Substitutions in a nanobody designed against a BppU N-terminal domain-containing protein

The target was a BppU N-terminal domain-containing protein from Mesorhizobium, or possibly one domain of it. The site was a surface of beta strands and nearby loops, offering a mix of hydrophobic side chains, polar side chains and exposed backbone.

Target sequence: MTCVVYVDNTNLIEVVGLKSAIEGSFVNDADVSVTVKDAEGTNVSGQTWPATLTYVTASEGNYRGIIEDDVALTAGTTYYAHIDANAGANRIGHWEFAFVARTRRAT

Starting binder, a nanobody (VHH) of 117 residues: EVQLVESGGGLVQPGGSLRLSCAASGGTFSYSLIGWFRQAPGKEREFVAAIFMHNGKTAYADSVKGRFTISADNSKNTAYLQMNSLKPEDTAVYYCAKFSGDEPSDWGQGTLVTVSS

Folding the sequences together gives this model.
């Protein structure tokens, strides 16, 4: 997972190729969500959490969502993206990805 | 390294209730995926229920849906399994586990639940 997150910007977040480890098949029917937390484990303000990642139609296990531009990130600070996947019963998972917030230098 | 300690197991009659606890120490619990599993004698360990500690979402095995409720108290670093309408086939050692990705990786020592008249 690539996790580049910019301050004061709408950011795309993706889960690509979600698979069942047991069956080796793509999971196309999971409830997938993200929550962004600071180093103390507190949800970052400016968006309702968890945020849904929507299944990409006709993909193989791809899910997409956004981290909104109002999310209160501080450039240079480390945050944690918590990804939850739930396709029922034991088809569940939780991943945590650290990122350092960046300013976007668009010109 | 997180350490998990189950408690609350015991002997209960059919139709009875028990509440299991899974407390964590030596690590963070508050944004973990915590699951309960069980293993009856001669059987494979099977999934029972799980909770995403940071948002309270849950998953259940079909065999316990409607009878068992998993919950959490992040301030105490603890997950709970409320088991109602217990049946003899619920007899097992119950384990809690913390997931790493889609696989349980840190296990407790287990607590025995016996459902018998």

Numbering runs sequentially along each chain and follows no antibody scheme. All structures and effects on binding were computed, with a prediction model judging the interface, and nothing was measured.

At the start, the binder's Leu33, Phe47 and Phe99 gathered around target Ile92, while its Phe52, His54 and Asn55 met target Asp84. Each step altered the best design so far and was compared with it. The substitutions fell in the nanobody's binding loops, CDR1, CDR2 and CDR3.

The first step put tryptophan in place of Ala50 in CDR2 and was predicted to weaken binding. The alanine had only grazed target Ile92, and the variant could not be placed on the target with confidence. The large ring may have been hard to accommodate in this design, but there were no reliable contacts to show it. Alanine stayed.

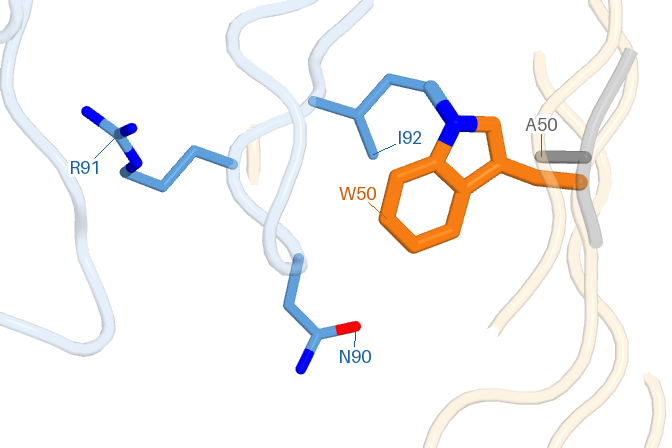
Tryptophan in place of Ala50 near target Asn90, Arg91 and Ile92, with the old side chain gray, the new one orange and target residues blue. Only one of the repeated predictions is pictured each time, with dashes for its possible hydrogen bonds; the text goes by what most predictions agree on, which may be fewer bonds.

Asparagine in place of His54, also in CDR2, was predicted to strengthen binding. Histidine had rested against target Lys37 and Asp84, hydrogen bonding only to the aspartate. Asparagine hydrogen bonded to both, and binder Phe52 gained contact with target Ala85. An amide can donate and accept hydrogen bonds at once, which probably suited these oppositely charged neighbors. Asn54 was carried forward.

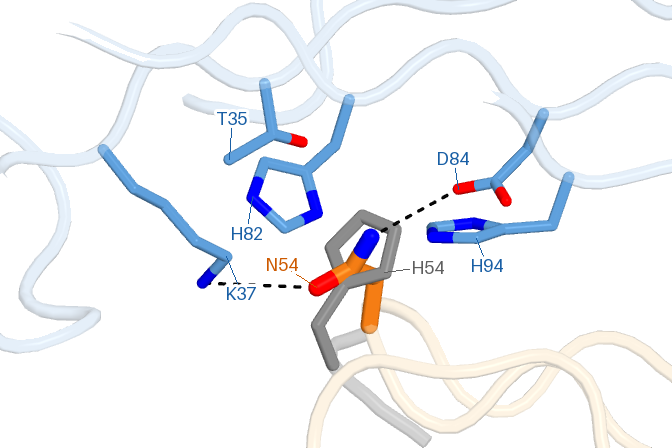
Asparagine in place of His54, with target Thr35, Lys37, His82, Asp84 and His94.

Next came phenylalanine in place of Tyr31 in CDR1 and tyrosine in place of Phe52 in CDR2, together predicted to destabilize the complex greatly. Binder Tyr31 had lain against target Lys37, Gly41 and His82, with a hydrogen bond to the Gly41 backbone, while binder Phe52 had covered target Asp84, Ala85, Asn86 and Ile92. With one hydroxyl removed and another added, no dependable bound arrangement emerged. This step alone could not divide the blame, and both were dropped.

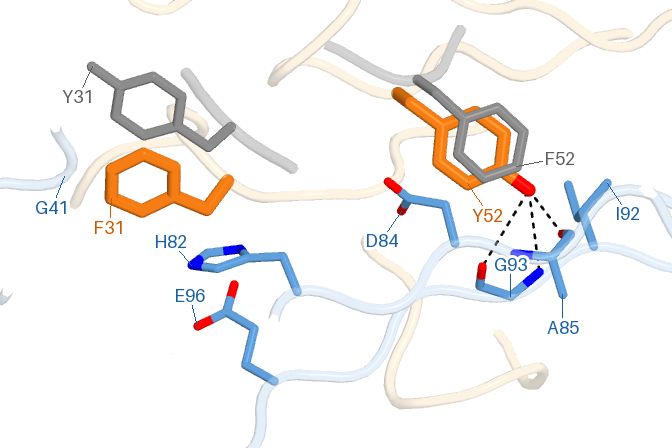
Phenylalanine in place of Tyr31 and tyrosine in place of Phe52, with target residues including Gly41, His82, Asp84 and Ile92.

Glycine in place of Ser32 in CDR1 was predicted to boost binding. Either residue only brushed target His94, so the contacts did not explain the gain. Glycine takes up less room and allows unusual backbone angles, which may have helped the loop settle. Gly32 joined Asn54 in the best design so far.

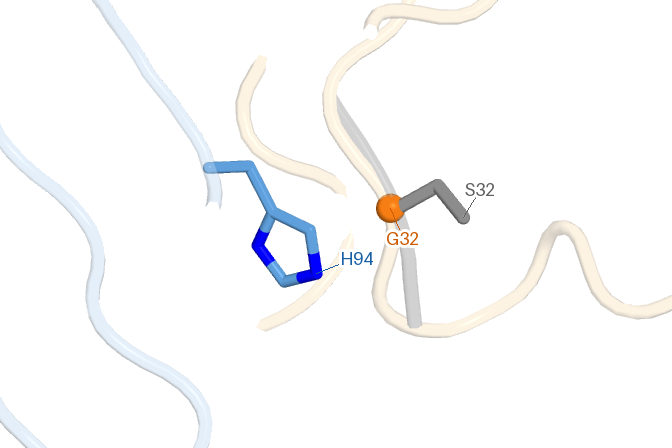
Glycine in place of Ser32, beside target His94.

Tyrosine in place of Phe52, now on its own, was predicted to diminish binding sharply. The ring still lay against target Asp84, Asn86 and Ile92, and it traded packing on target Ala85 for a hydrogen bond to that residue's backbone. Burying a hydroxyl costs both space and contact with water, and the new bond may not have repaid that cost. Phenylalanine was retained.

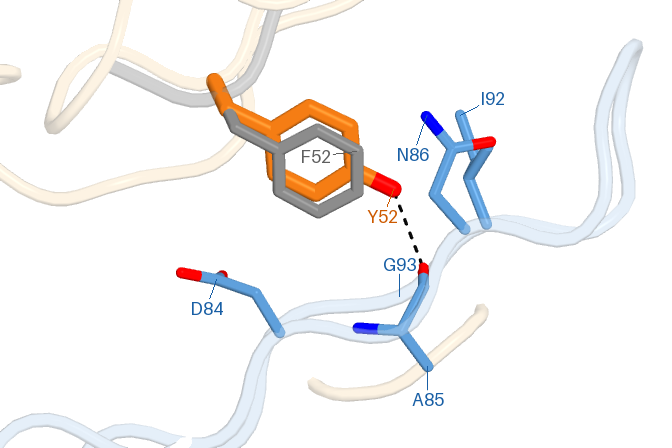
Tyrosine in place of Phe52, with target Asp84, Ala85, Asn86, Ile92 and Gly93.

With asparagine in place of Asp102 in CDR3, predicted binding was essentially unchanged. The neutral amide kept the aspartate's contact with target Trp95, reached target Ala21 and hydrogen bonded to the backbone of target Lys19. Binder Glu103 also met target Ala21. These extra contacts apparently added little, and the substitution was not kept.

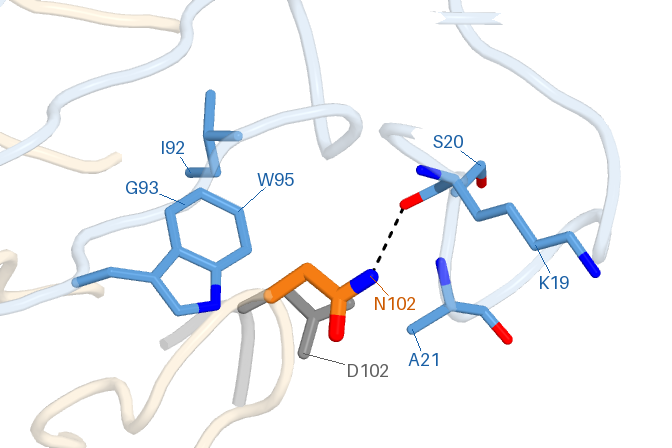
Asparagine in place of Asp102, with target residues including Lys19, Ala21 and Trp95.

Valine in place of Leu33 in CDR1 was predicted to weaken binding severely. Leucine had nestled against target Ile92, Gly93 and His94, whereas the valine variant had no trustworthy position on the target. Valine is also hydrophobic, but it is shorter and branches closer to the backbone, so it perhaps could not reach across this strand. Leucine remained.

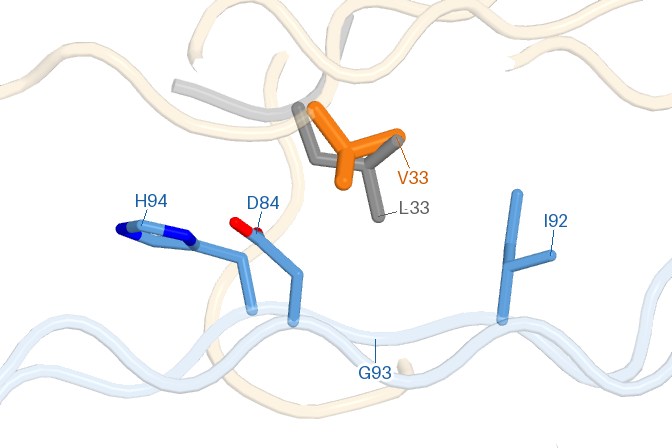
Valine in place of Leu33, with target Asp84, Ile92, Gly93 and His94.

The following step combined glutamine in place of Tyr31 with histidine in place of Thr58 in CDR2, and was predicted neither to strengthen nor to weaken binding appreciably. Glutamine preserved the packing against target Lys37, Gly41 and His82 and hydrogen bonded to the Gly41 backbone, while its own backbone bonded to target His94. Binder Asn54 gained a hydrogen bond to target His82. However, the backbone bond from binder position 58 to target Asn86 faded to a light touch. Gains and losses may have cancelled, and neither substitution was adopted.

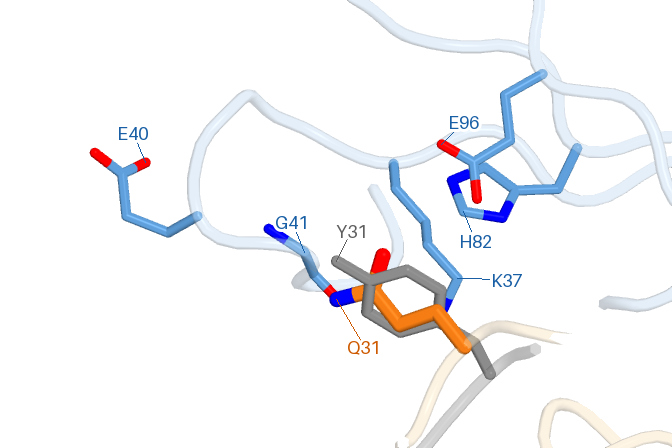
Glutamine in place of Tyr31, with target Lys37, Glu40, Gly41, His82 and Glu96.

Aspartate in place of Gly32, paired with methionine in place of Leu33, was predicted to destabilize the complex markedly. Glycine had been in faint contact with target His94 and leucine had spanned target Ile92 through His94, but the variant's placement was too uncertain to read. A charge in a tight spot or the loss of leucine's branched shape could each have been responsible. The pair was discarded.

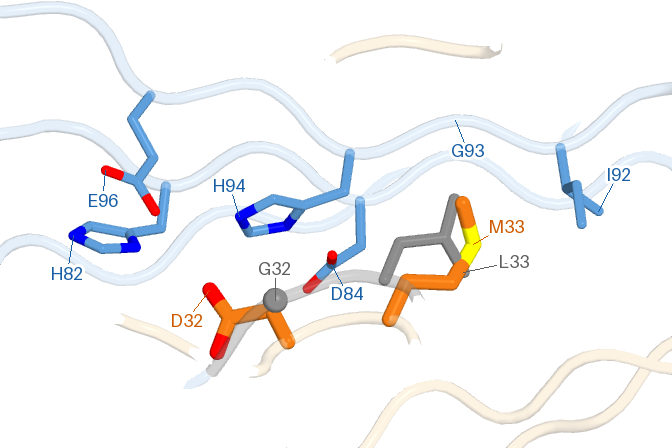
Aspartate in place of Gly32 and methionine in place of Leu33, with target residues including Asp84, Ile92, Gly93 and His94.

Alanine in place of Gly101 in CDR3 left the predicted stability of the complex about the same. The hydrogen bond between this residue's backbone and that of target His94 survived, and alanine added contact with target Trp95. A methyl group seemed to fit this design without clear benefit, so glycine stayed.

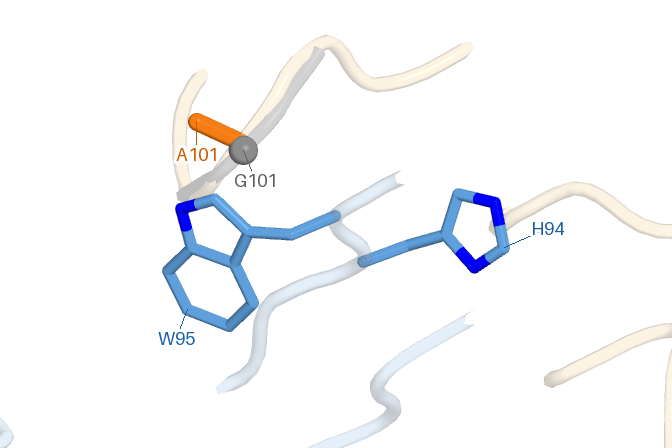
Alanine in place of Gly101, with target His94 and Trp95.

Leucine in place of Gly101 was predicted to diminish binding greatly. Where glycine had bonded to the backbone of target His94, there was now no convincing model of the complex. Backbone hydrogen bonds require two chains to approach closely, and leucine was plausibly too bulky to allow that. It was set aside.

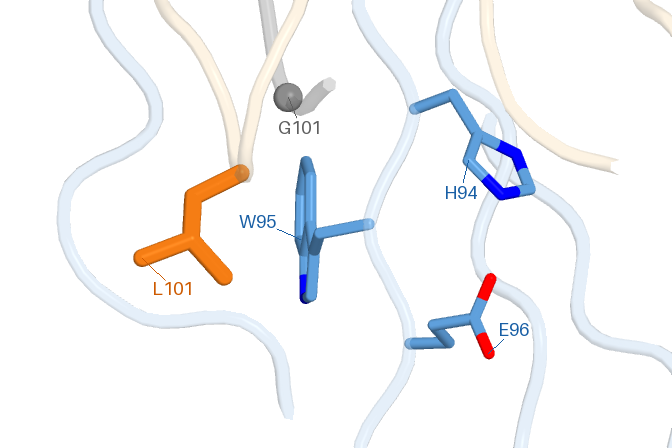
Leucine in place of Gly101, with target His94, Trp95 and Glu96.

Leucine in place of Tyr31, together with tryptophan in place of Ala50, was predicted to stabilize the complex greatly. Leucine gave up the tyrosine's packing against target Lys37, Gly41 and His82 and made no consistent contact of its own. Tryptophan pressed against target Ile92, which alanine had hardly reached, and hydrogen bonded to the backbone of target Ala89, a combination suited to a broad ring bearing an NH group. Elsewhere, binder Asn54 gained packing on target Thr35 and a hydrogen bond to target His82, and binder Lys98 formed a salt bridge with target Glu96. The binder's framework residue Phe47 lost its contacts with target Ala89, Asn90 and Ile92.

These scattered changes suggested that the nanobody had shifted on the site. The same tryptophan had been unfavorable in the first step, when the binder still had Tyr31, Ser32 and His54, so its value probably depended on its surroundings. Neither substitution could be credited alone, and both were carried forward.

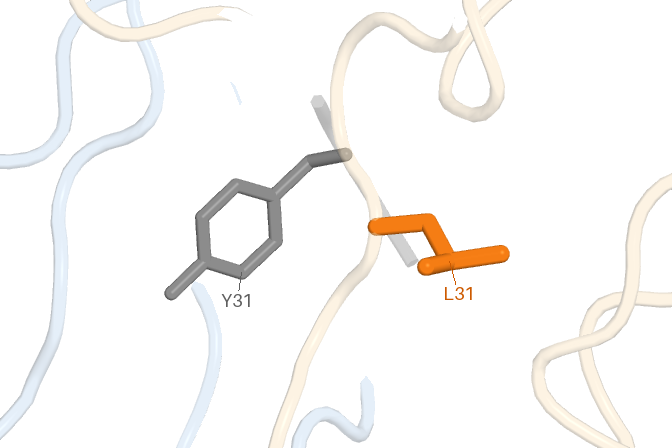
Leucine in place of Tyr31, with the old binder laid onto the new pose and no target residue near enough to draw.

On this new background, serine in place of Gly101 was predicted to weaken binding substantially. The backbone bond to target His94 persisted and serine added contact with target Trp95, so the contacts gave no obvious cause. Crowding or a poorly satisfied hydroxyl was possible. Glycine was kept.

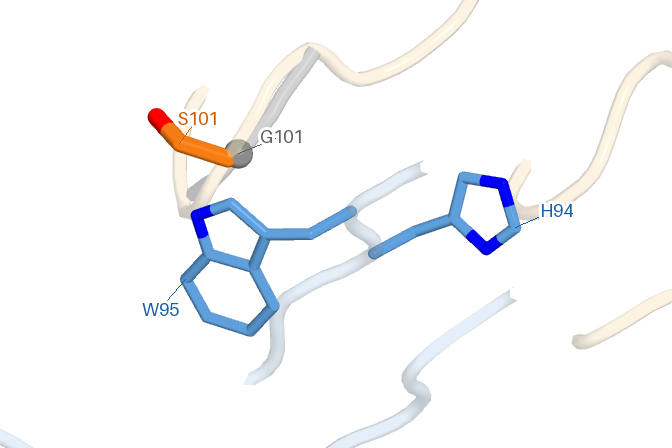
Serine in place of Gly101, with target His94 and Trp95.

Alanine in place of Gly101 was then tried again, and this time it was predicted to destabilize the complex, though less than serine had. As before, it held the backbone bond to target His94 and leaned on target Trp95. The rearranged interface may have left less room for even a methyl group. The best design so far did not change.

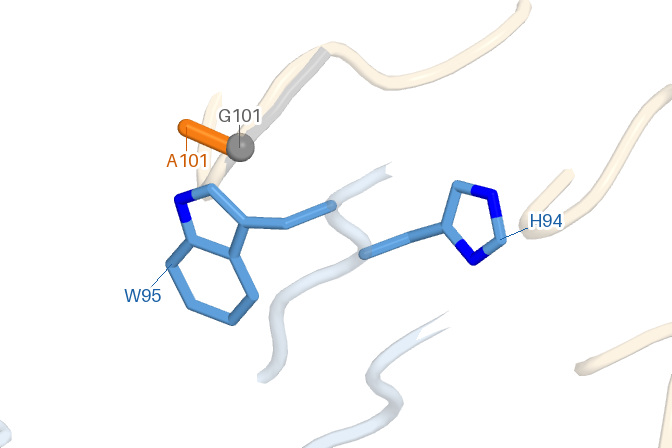
Alanine in place of Gly101, drawn beside target His94 and Trp95.

Two CDR3 substitutions, leucine in place of Phe99 and asparagine in place of Asp102, were together predicted to diminish binding steeply. Phenylalanine had packed against target Ile92, while leucine merely skimmed target His94. Binder position 102 stayed in marginal contact with target Ala21, Ile92 and Gly93 and lost its slight touch on target Trp95. Loss of the aromatic packing was the likelier cause, since Asn102 alone had been neutral, but that comparison came from an earlier design. Neither was retained.

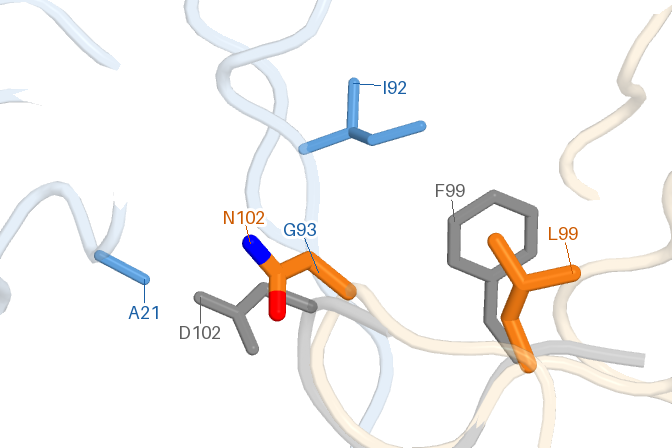
Leucine in place of Phe99 and asparagine in place of Asp102, with target Ala21, Ile92 and Gly93.

Threonine in place of Asn54 was predicted to weaken binding by a wide margin. Asparagine had touched target Thr35 and hydrogen bonded to target Lys37, His82 and Asp84, and threonine kept only the bond to Asp84. New packing and a backbone hydrogen bond at target Met1, made by binder Asp102, evidently did not compensate. Threonine's hydroxyl probably lacked the reach to bridge this polar cluster, and asparagine stayed.

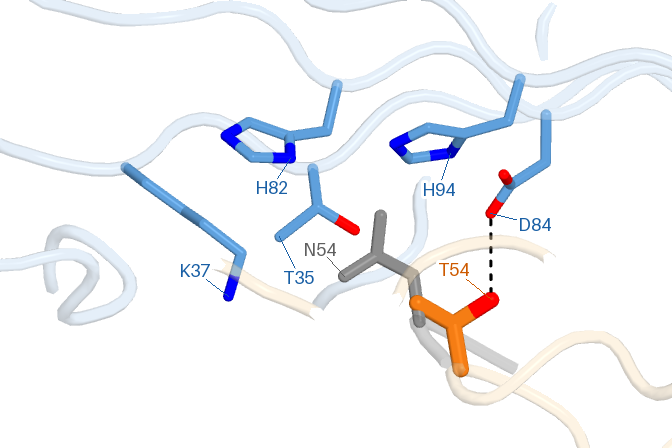
Threonine in place of Asn54, with target Thr35, Lys37, His82, Asp84 and His94.

Leucine in place of Gly32 was predicted to destabilize the complex severely. Glycine had made only glancing contact with target His94, and the variant could not be positioned reliably. Taken with the serine and aspartate variants, this suggested a need for minimal bulk or for glycine's backbone freedom. Leucine was rejected.

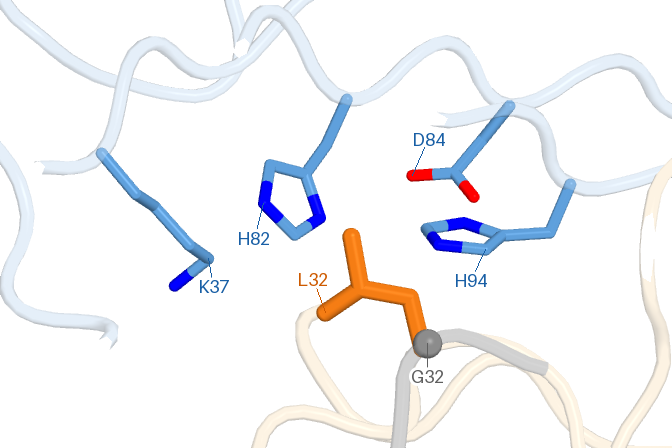
Leucine in place of Gly32, with target Lys37, His82, Asp84 and His94.

The best design overall had leucine in place of Tyr31, glycine in place of Ser32, tryptophan in place of Ala50 and asparagine in place of His54. It was predicted to bind far more strongly than the starting nanobody, and its interface was modelled with confidence.

Final sequence: EVQLVESGGGLVQPGGSLRLSCAASGGTFSLGLIGWFRQAPGKEREFVAWIFMNNGKTAYADSVKGRFTISADNSKNTAYLQMNSLKPEDTAVYYCAKFSGDEPSDWGQGTLVTVSS

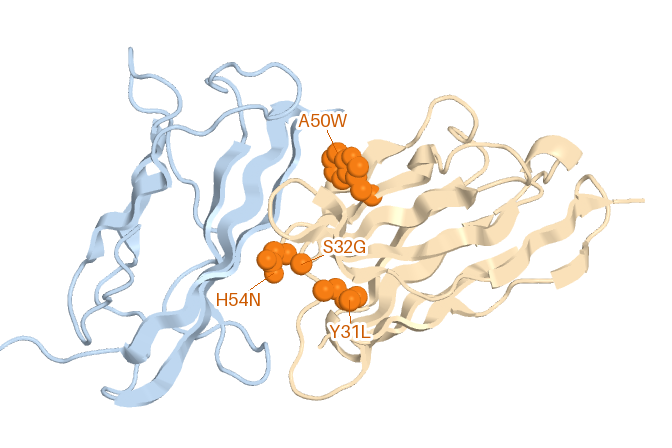
The whole final complex, with the target pale blue, the binder pale orange and the side chains that differ from the start as orange spheres.

For this target, the predictions favored a hydrophobic cluster around target Ile92, built from binder Leu33, Trp50, Phe52 and Phe99. The tryptophan also bonded to the backbone of target Ala89, but it was favored only in the design that carried Leu31, Gly32 and Asn54. The target's polar patch of Lys37, His82 and Asp84 was best served by an amide at binder position 54. Binder Lys98 supplied a positive charge opposite target Glu96, binder Asn55 rested on target Pro50, and binder Gly101 paired backbone to backbone with target His94.

The predictions also favored glycine at binder positions 32 and 101, and argued against bulk at either, a hydroxyl on the ring at 52, and the beta-branched replacements valine at 33 and threonine at 54. Added contacts alone were a poor guide, and a substitution's predicted effect could change once the residues around it had changed.